Redesigning a nanobody against a Bosea phage head-tail adaptor

The target is an SPP1 family predicted phage head-tail adaptor from unclassified Bosea.

Target sequence: MLAAGTLFHTITIERETKTRTPSRGTVSAWTEIATTRAEVVKSSSADFTTGFGTAQQGTVIFRIRWREGLTTADRIVFNGRAHQIKEIAEIGRRVGLEIRAVALS

Starting nanobody, numbered sequentially along the chain: QVQLVESGGRLVQTGGSLRLSCAASGDTSSIEKMGWFRQAPGKEREFVAAINLRRRISYYADSVAGRFTISRDNAKNTVALQMNSLKPEDTAIYYCAAARSGDDLDDMDYWGQGTQVTVSS

Predicted starting complex, target first:
């Protein structure tokens, strides 16, 4: 369930594109494809931190209203930090998206 | 005539974070691109990041990609540079720049006076 009152934060969704420039030729750049409201759910890194475990630091769950076309090649900018999208799951039938992302270092 | 004022430069430790801000004033209606360059002692000024304001595309030098994020502030004609995972080689004077044309990342018409960023090891 994705209640409007839980979407307190604003995030920007970016997609990498190739852009031609006169001085640098073709370069990769990040295009804003959306700015949207989101619920930000704190990750529980303790659940994945064991000895030589595989816990991901900087993991954040974003919940947004449903939209087409997002892939794990896109990224989320939140609080000025880029986050790599790792998984995208649908909430309900086109109600929302739950996005697991990891802050880039 | 456009004036650019940077703020936010200071001393930080390796691994730290810092946010720079640049405000444009004057005849700003023709500005299509804003960005950041930096110059370390004894080196030439180098491109860091830029944003095409009309097309909403941001560009980054390879040396900062993934660590720095340029974004448009909520204030009109203001941009910010969020710098994370800072390294000693990021030490430089950081200059805000703006251009009327977005065609080339190095083609800037207006420059700020710079703000010093120092990253200690």
């Amino acid at each position: 369930m994705l209640a409007a009152g839980t979407l307190f934060h604003t995030i920007t969704i970016e997609r990498e594109t190739k852009t031609r420039t006169p001085s640098r030729g073709t370069v990769s750049a990040w295009t804003e494809i959306a700015t949207t409201r989101a619920e930000v759910v704190k990750s529980s890194s303790a659940d994945f931190t064991t000895g030589f475990g595989t816990a991901q630091q900087g993991t954040v769950i974003f919940r947004i209203r449903w939209r087409e076309g997002l892939t794990t090649a896109d990224r989320i900018v939140f609080n000025g930090r880029a986050h790599q999208i790792k998984e995208i799951a649908e909430i309900g039938r086109r109600v929302g998206l739950e996005i697991r992302a990891v802050a880039l270092s | 005539q456009v004036q650019l004022v940077e703020s936010g430069g200071r001393l930080v430790q390796t691994g730290g974070s810092l946010r720079l801000s640049c405000a444009a004033s004057g005849d700003t209606s023709s500005i299509e691109k804003m960005g950041w360059f930096r110059q370390a002692p004894g080196k030439e000024r180098e491109f860091v990041a830029a944003i095409n304001l009309r097309r909403r595309i941001s560009y980054y030098a390879d040396s900062v990609a993934g660590r720095f994020t340029i974004s448009r502030d909520n204030a009109k004609n203001t941009v910010a540079l969020q710098m994370n995972s800072l390294k000693p080689e990021d030490t430089a004077i950081y200059y805000c720049a703006a251009a009327r044309s977005g065609d080339d990342l190095d083609d800037m018409d207006y420059w700020g006076q710079g703000t010093q960023v120092t990253v200690s090891s």

All structures and binding changes described here are computational predictions, not experimental observations.

Trial 1. Per the model, replacing S with T at position 101 and L with A at 105, both in the binder's CDR3, probably boosts affinity. Position 105 stops packing against target T21, and 101 has no lasting contact either way. Binder S58 and D104 lose hydrogen bonds, but framework Y60 and D62 gain backbone pairing with target S28 and T26, which may outweigh the losses. This variant becomes the incumbent, the design on which trials build.

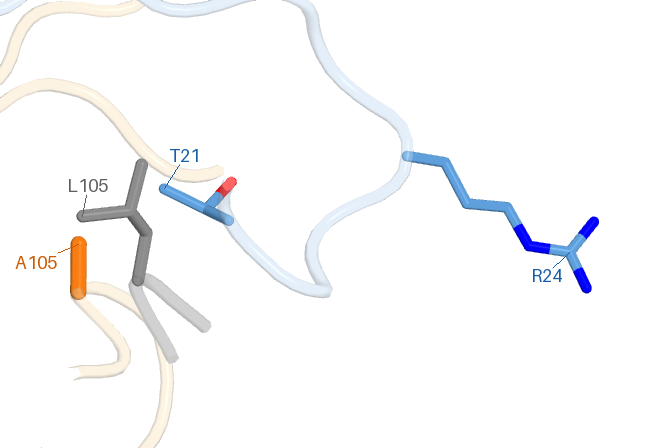
L to A at position 105 near target T21 and R24, with the old side chain gray, the new one orange and target residues blue. In every panel, a dashed line is a polar contact in that particular model; the discussion ignores those that don't recur across predictions.

Trial 2. The binder bearing I to L at position 57 in CDR2 and D to Q at 104 in CDR3 is predicted to bind far worse than the incumbent. Binder I57 rests against target T31, while D104 has no stable contact. The variant cannot be placed reliably on the target, perhaps because leucine's different branching fits poorly, though neither replacement is tested alone.

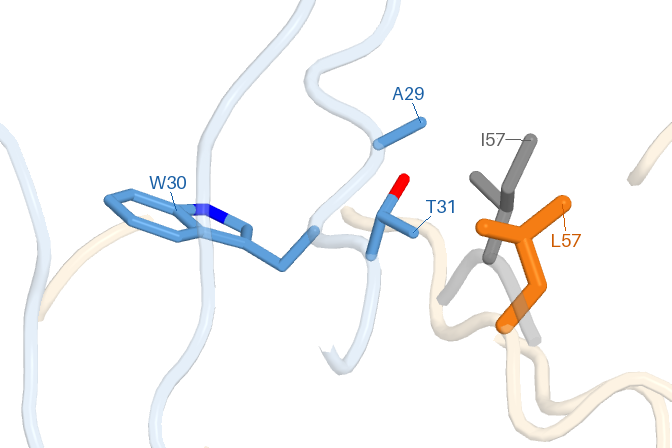
I to L at position 57, with target A29, W30 and T31.

Trial 3. If S goes to Y at position 58 in CDR2 and D to N at 104, binding is expected to weaken. The tyrosine keeps the backbone bond to target W30 and adds a hydrogen bond to target E32, while the asparagine grazes target P22. However, binder I57 loses its packing against target T31. An added hydrogen bond need not improve an interface, and the incumbent stays.

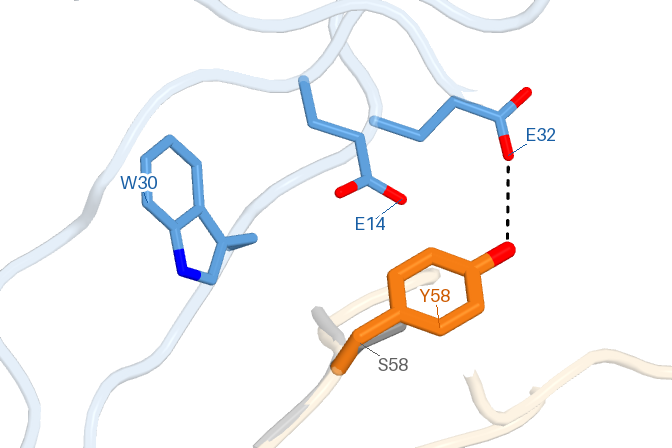
S to Y at position 58, with target E14, W30 and E32.

Trial 4. Here is how S to F at position 29 in CDR1, G to A at 102 and A to L at 105 fare together: modelled binding is worse. Neither 29 nor 102 engages the target. The leucine regains target T21 and the hydrogen bonds lost in trial 1 return, but binder D62 lets go of target T26. This largely reverses the earlier trade, which may explain the decline.

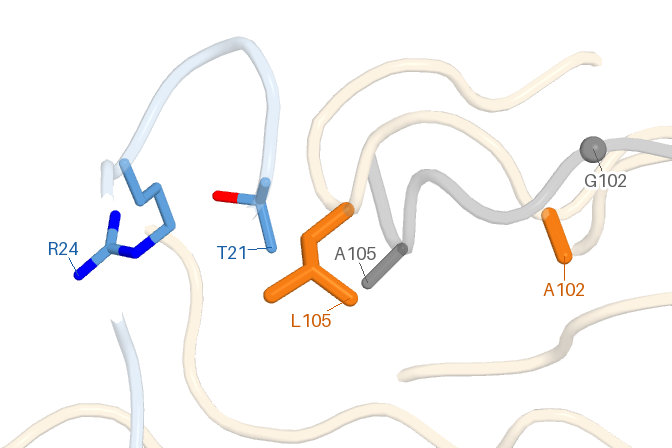
A to L at position 105 and G to A at 102, with target T21 and R24.

Trial 5. For R to Q at position 55 and I to V at 57, both in CDR2, the prediction is much weaker binding than the incumbent's. Binder R55 brushes target T31 and I57 packs against it, whereas the variant has no dependable placement. Removing a charge or shortening the hydrophobic side chain could be responsible.

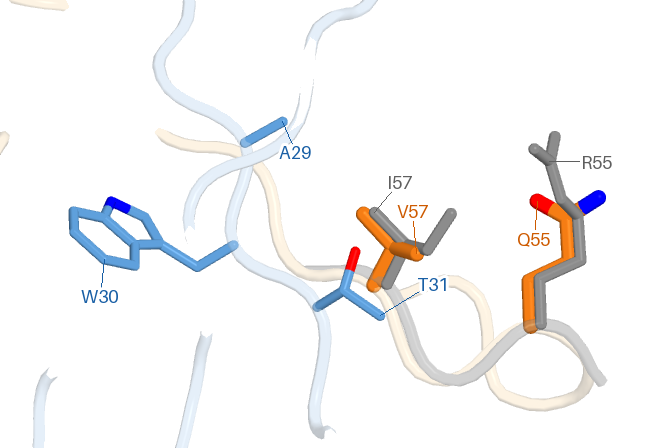
I to V at position 57 and R to Q at 55, with target A29, W30 and T31.

Trial 6. According to the model, K to L at position 33 in CDR1, D to N at 104 and A to L at 105 probably raise affinity. This time binder L105 lies against target P22 and S23 and forms a backbone hydrogen bond with that proline. Binder N104 only skims the proline, L33 makes no steady contact, and D62 loses its backbone bond to target T26. The contrast with trial 4 suggests that leucine's value depends on how the surrounding sequence presents it. All three replacements are carried forward.

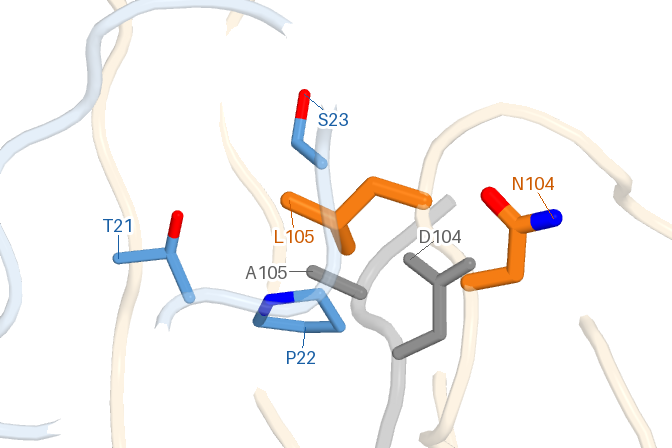
A to L at position 105 and D to N at 104, with target T21, P22 and S23.

Trial 7. The binder with R to K at position 56 and Y to H at 59, both in CDR2, is predicted to hold the target far less well than the incumbent. Binder R56 meets target E32 through a backbone bond, packing and a salt bridge, and Y59 lies against target P22 and A29. No trustworthy complex emerges for the variant. Lysine keeps the charge and histidine a ring, so reach and shape may matter at either site.

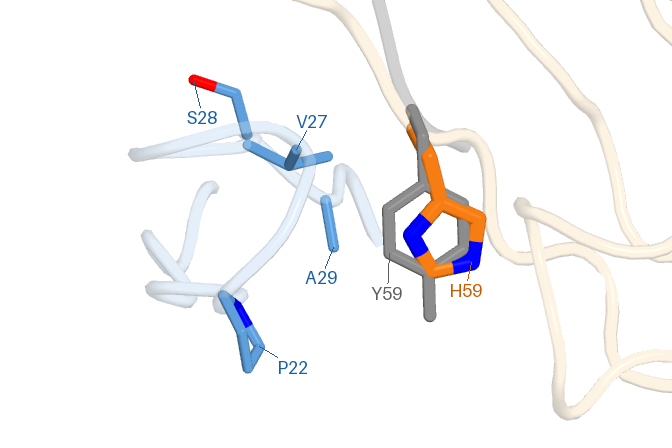
Y to H at position 59, with target P22, V27, S28 and A29.

Trial 8. If L becomes F at position 53 and S becomes G at 58, both in CDR2, the binder is expected to bind better. Position 53 has no persistent contact before or after. Glycine preserves the backbone bond to target W30, and binder I57 gains packing against target A29. Dropping the side chain may let the strands settle together, although an indirect contribution from the phenylalanine is possible. Both replacements enter the incumbent.

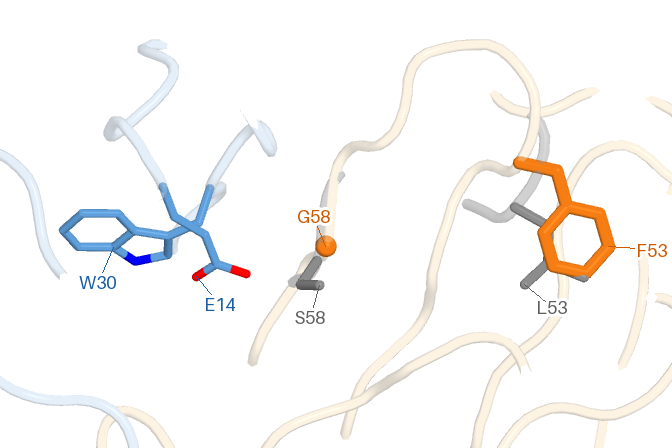
S to G at position 58 and L to F at 53, with target E14 and W30.

Trial 9. The story with G to Y at position 58 and Y to F at 59 is that computed binding is far worse. The new tyrosine hydrogen bonds to target E32, and the phenylalanine covers target V27 and A29. Yet binder I57 leaves target A29, and binder N84 and L105 lose hydrogen bonds to the target backbone at G80 and P22. Local gains seem to come at the expense of the wider fit.

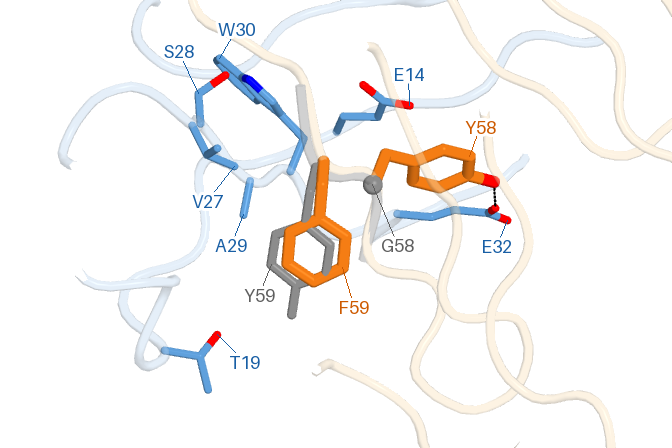
G to Y at position 58 and Y to F at 59, with target V27, A29, W30 and E32.

Trial 10. For Y to F at position 59 and D to T at 103 in CDR3, the model's call is sharply weakened binding. In the incumbent these positions rest on target A29 and graze target P22, respectively. The variant's placement is uncertain, so contacts cannot show whether the lost hydroxyl or the lost charge matters more.

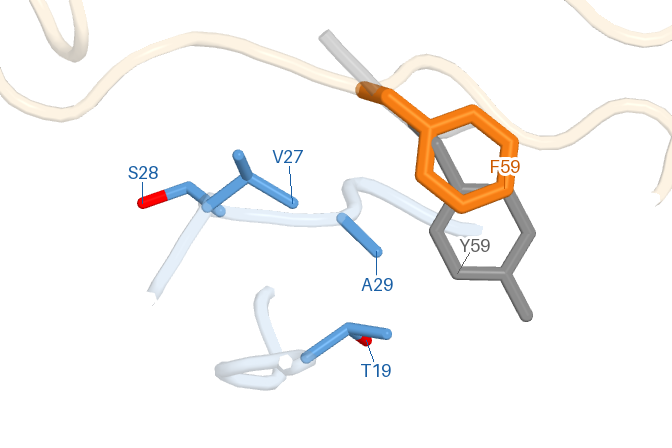
Y to F at position 59, with target T19, V27, S28 and A29.

Trial 11. Per the model, G to E at position 58 with Y to L at 59 probably lowers affinity greatly. The old residues pair with the backbone of target W30 and cover target A29, while the new ones yield no convincing arrangement. A charged side chain may crowd the paired strands, and leucine lacks tyrosine's broad, flat face.

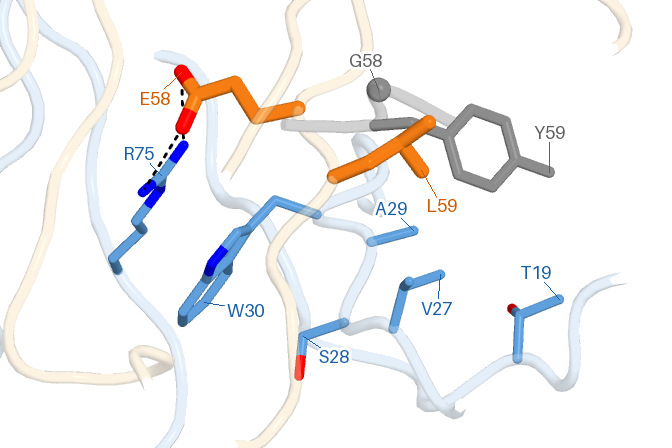
G to E at position 58 and Y to L at 59, with target V27, A29, W30 and R75.

Trial 12. The binder carrying S to F at position 29, G to T at 58 and N to D at 104 is predicted to stick far worse than the incumbent. The threonine adds a hydrogen bond to the backbone of target W30, while the other new residues make no lasting contact. Farther away, binder Q82 and N84 lose contacts with target G80 and binder R67 leaves target S105, although binder T69 and N84 gain packing there. A branched side chain at 58 may shift the whole framework.

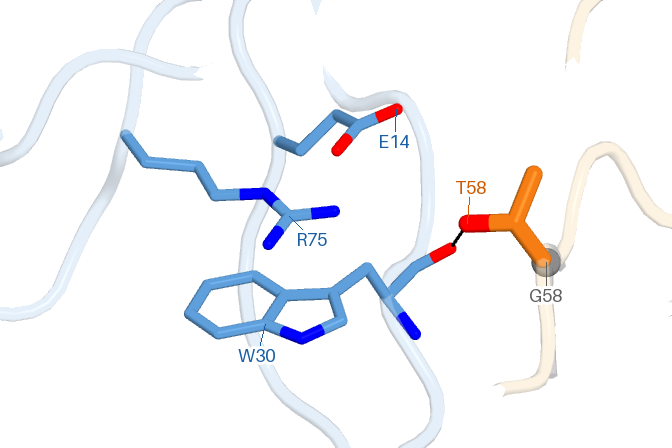
G to T at position 58, with target E14, W30 and R75.

Trial 13. If I goes to L at position 57, Y to T at 59 and D to S at 106 in CDR3, binding is expected to fall steeply. Binder I57 and Y59 both press against target A29, and binder D106 lightly touches the target loop from P22 to R24. The variant finds no reliable orientation, plausibly because the hydrophobic cover over that alanine is disturbed.

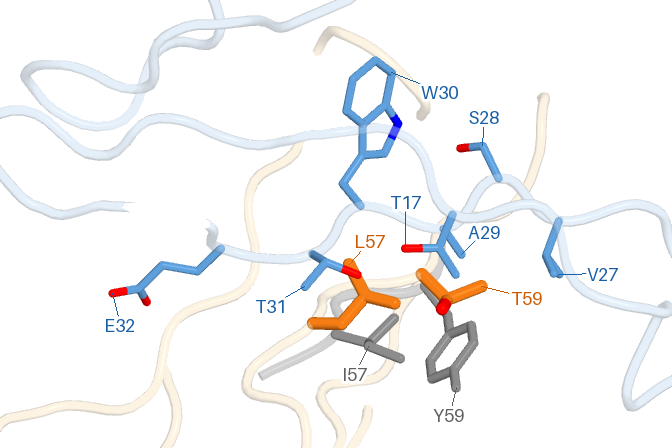
I to L at position 57 and Y to T at 59, laid onto the earlier design's pose, with target V27, A29, W30 and T31.

Trial 14. As for Y to F at position 59 with L to Y at 105, modelled binding is far poorer. These replacements alter both the contact with target A29 and the leucine's hold on target P22 and S23. Tyrosine may be too bulky for that loop, but without a credible bound structure the cause stays open.

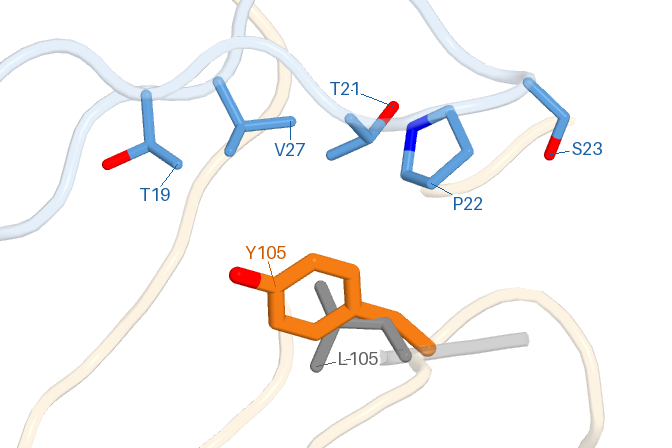
L to Y at position 105, with target T21, P22 and S23.

Trial 15. For G to V at position 58 and D to A at 106, the prediction is a large loss of affinity. The valine keeps the backbone bond to target W30 and packs against that residue, and binder T69 gains packing with target G80. However, the alanine makes no steady contact, binder I57 loses target A29, and binder L105 releases target P22. Added bulk at 58 again accompanies losses elsewhere.

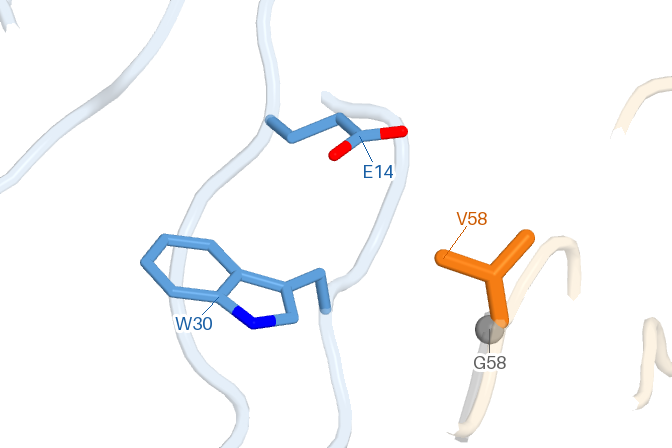
G to V at position 58, with target E14 and W30.

Trial 16. By the model's estimate, I to S at position 57 with D to G at 103 probably cuts affinity severely. The isoleucine sits against target A29 and the aspartate brushes target P22, but the variant has no well-defined position. Small, polar serine offers little packing surface, and glycine may loosen CDR3.

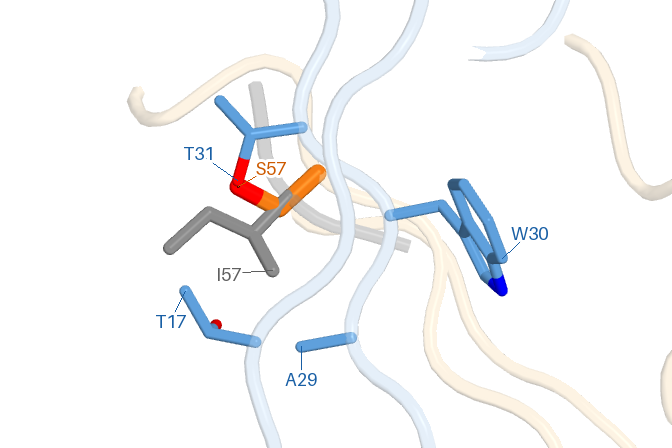
I to S at position 57, with target T17, A29, W30 and T31.

Trial 17. The binder bearing Y to D at position 59 and D to E at 106 is predicted to bind much more weakly than the incumbent. Its contacts cannot be assigned with confidence. The change at 106 preserves the charge near target R24, so the likelier cause is a carboxylate replacing the ring beside nonpolar target A29.

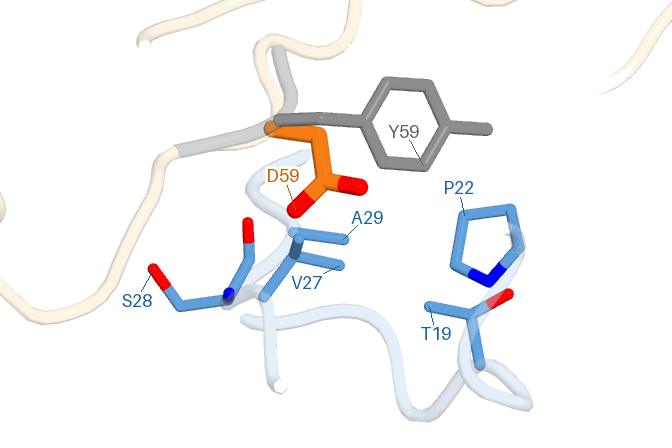
Y to D at position 59, laid onto the earlier design's pose, with target P22, V27 and A29.

Trial 18. If Y becomes V at position 59 and D becomes A at 106, binding is expected to be far worse. No dependable complex results. Valine is hydrophobic but may be too short to cover target A29 as tyrosine does, and alanine removes a charge near target R24. The incumbent stands.

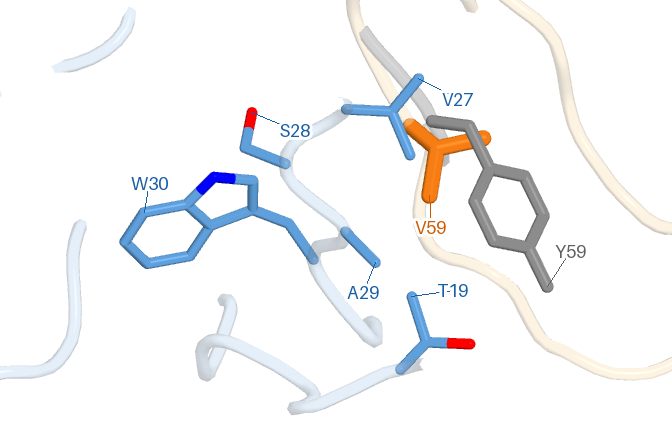
Y to V at position 59, laid onto the earlier design's pose, with target V27, A29 and W30.

The best design overall comes from trial 8. It carries K to L at position 33, L to F at 53, S to G at 58, S to T at 101 and D to N at 104, with the original leucine restored at 105. It is predicted to bind far better than the start, with moderate confidence in the modelled interface.

Final sequence: QVQLVESGGRLVQTGGSLRLSCAASGDTSSIELMGWFRQAPGKEREFVAAINFRRRIGYYADSVAGRFTISRDNAKNTVALQMNSLKPEDTAIYYCAAARTGDNLDDMDYWGQGTQVTVSS

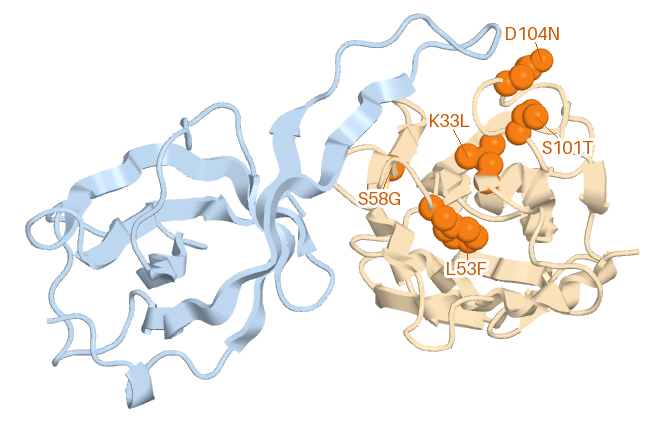
The final complex, with the target pale blue, the binder pale orange and side chains that differ from the start as orange spheres.

The predictions favor a binder that pairs its backbone with the target's strand: binder R56, G58 and Y60 bond to target E32, W30 and S28, respectively. They favor glycine at 58, flanked by branched, hydrophobic I57 and aromatic Y59 over target A29, with arginine retained at 56. In CDR3, the preferred arrangement sets leucine 105 against target P22 and S23. The framework extends the interface, with binder F47 and D62 on target V27 and T26, binder T69, Q82 and N84 around target G80, and binder G66 and R67 at target S105.

The predictions disfavor larger side chains at 58, even those that add a contact, and every tested departure from I57 or Y59, however conservative. Variants that replace binder D106 also fare poorly, though always alongside a change at 58 or 59. Because every trial combines replacements, these preferences are inferences. Together they favor preserving the fit across the target's strand and loops, and avoiding a local gain that disturbs it.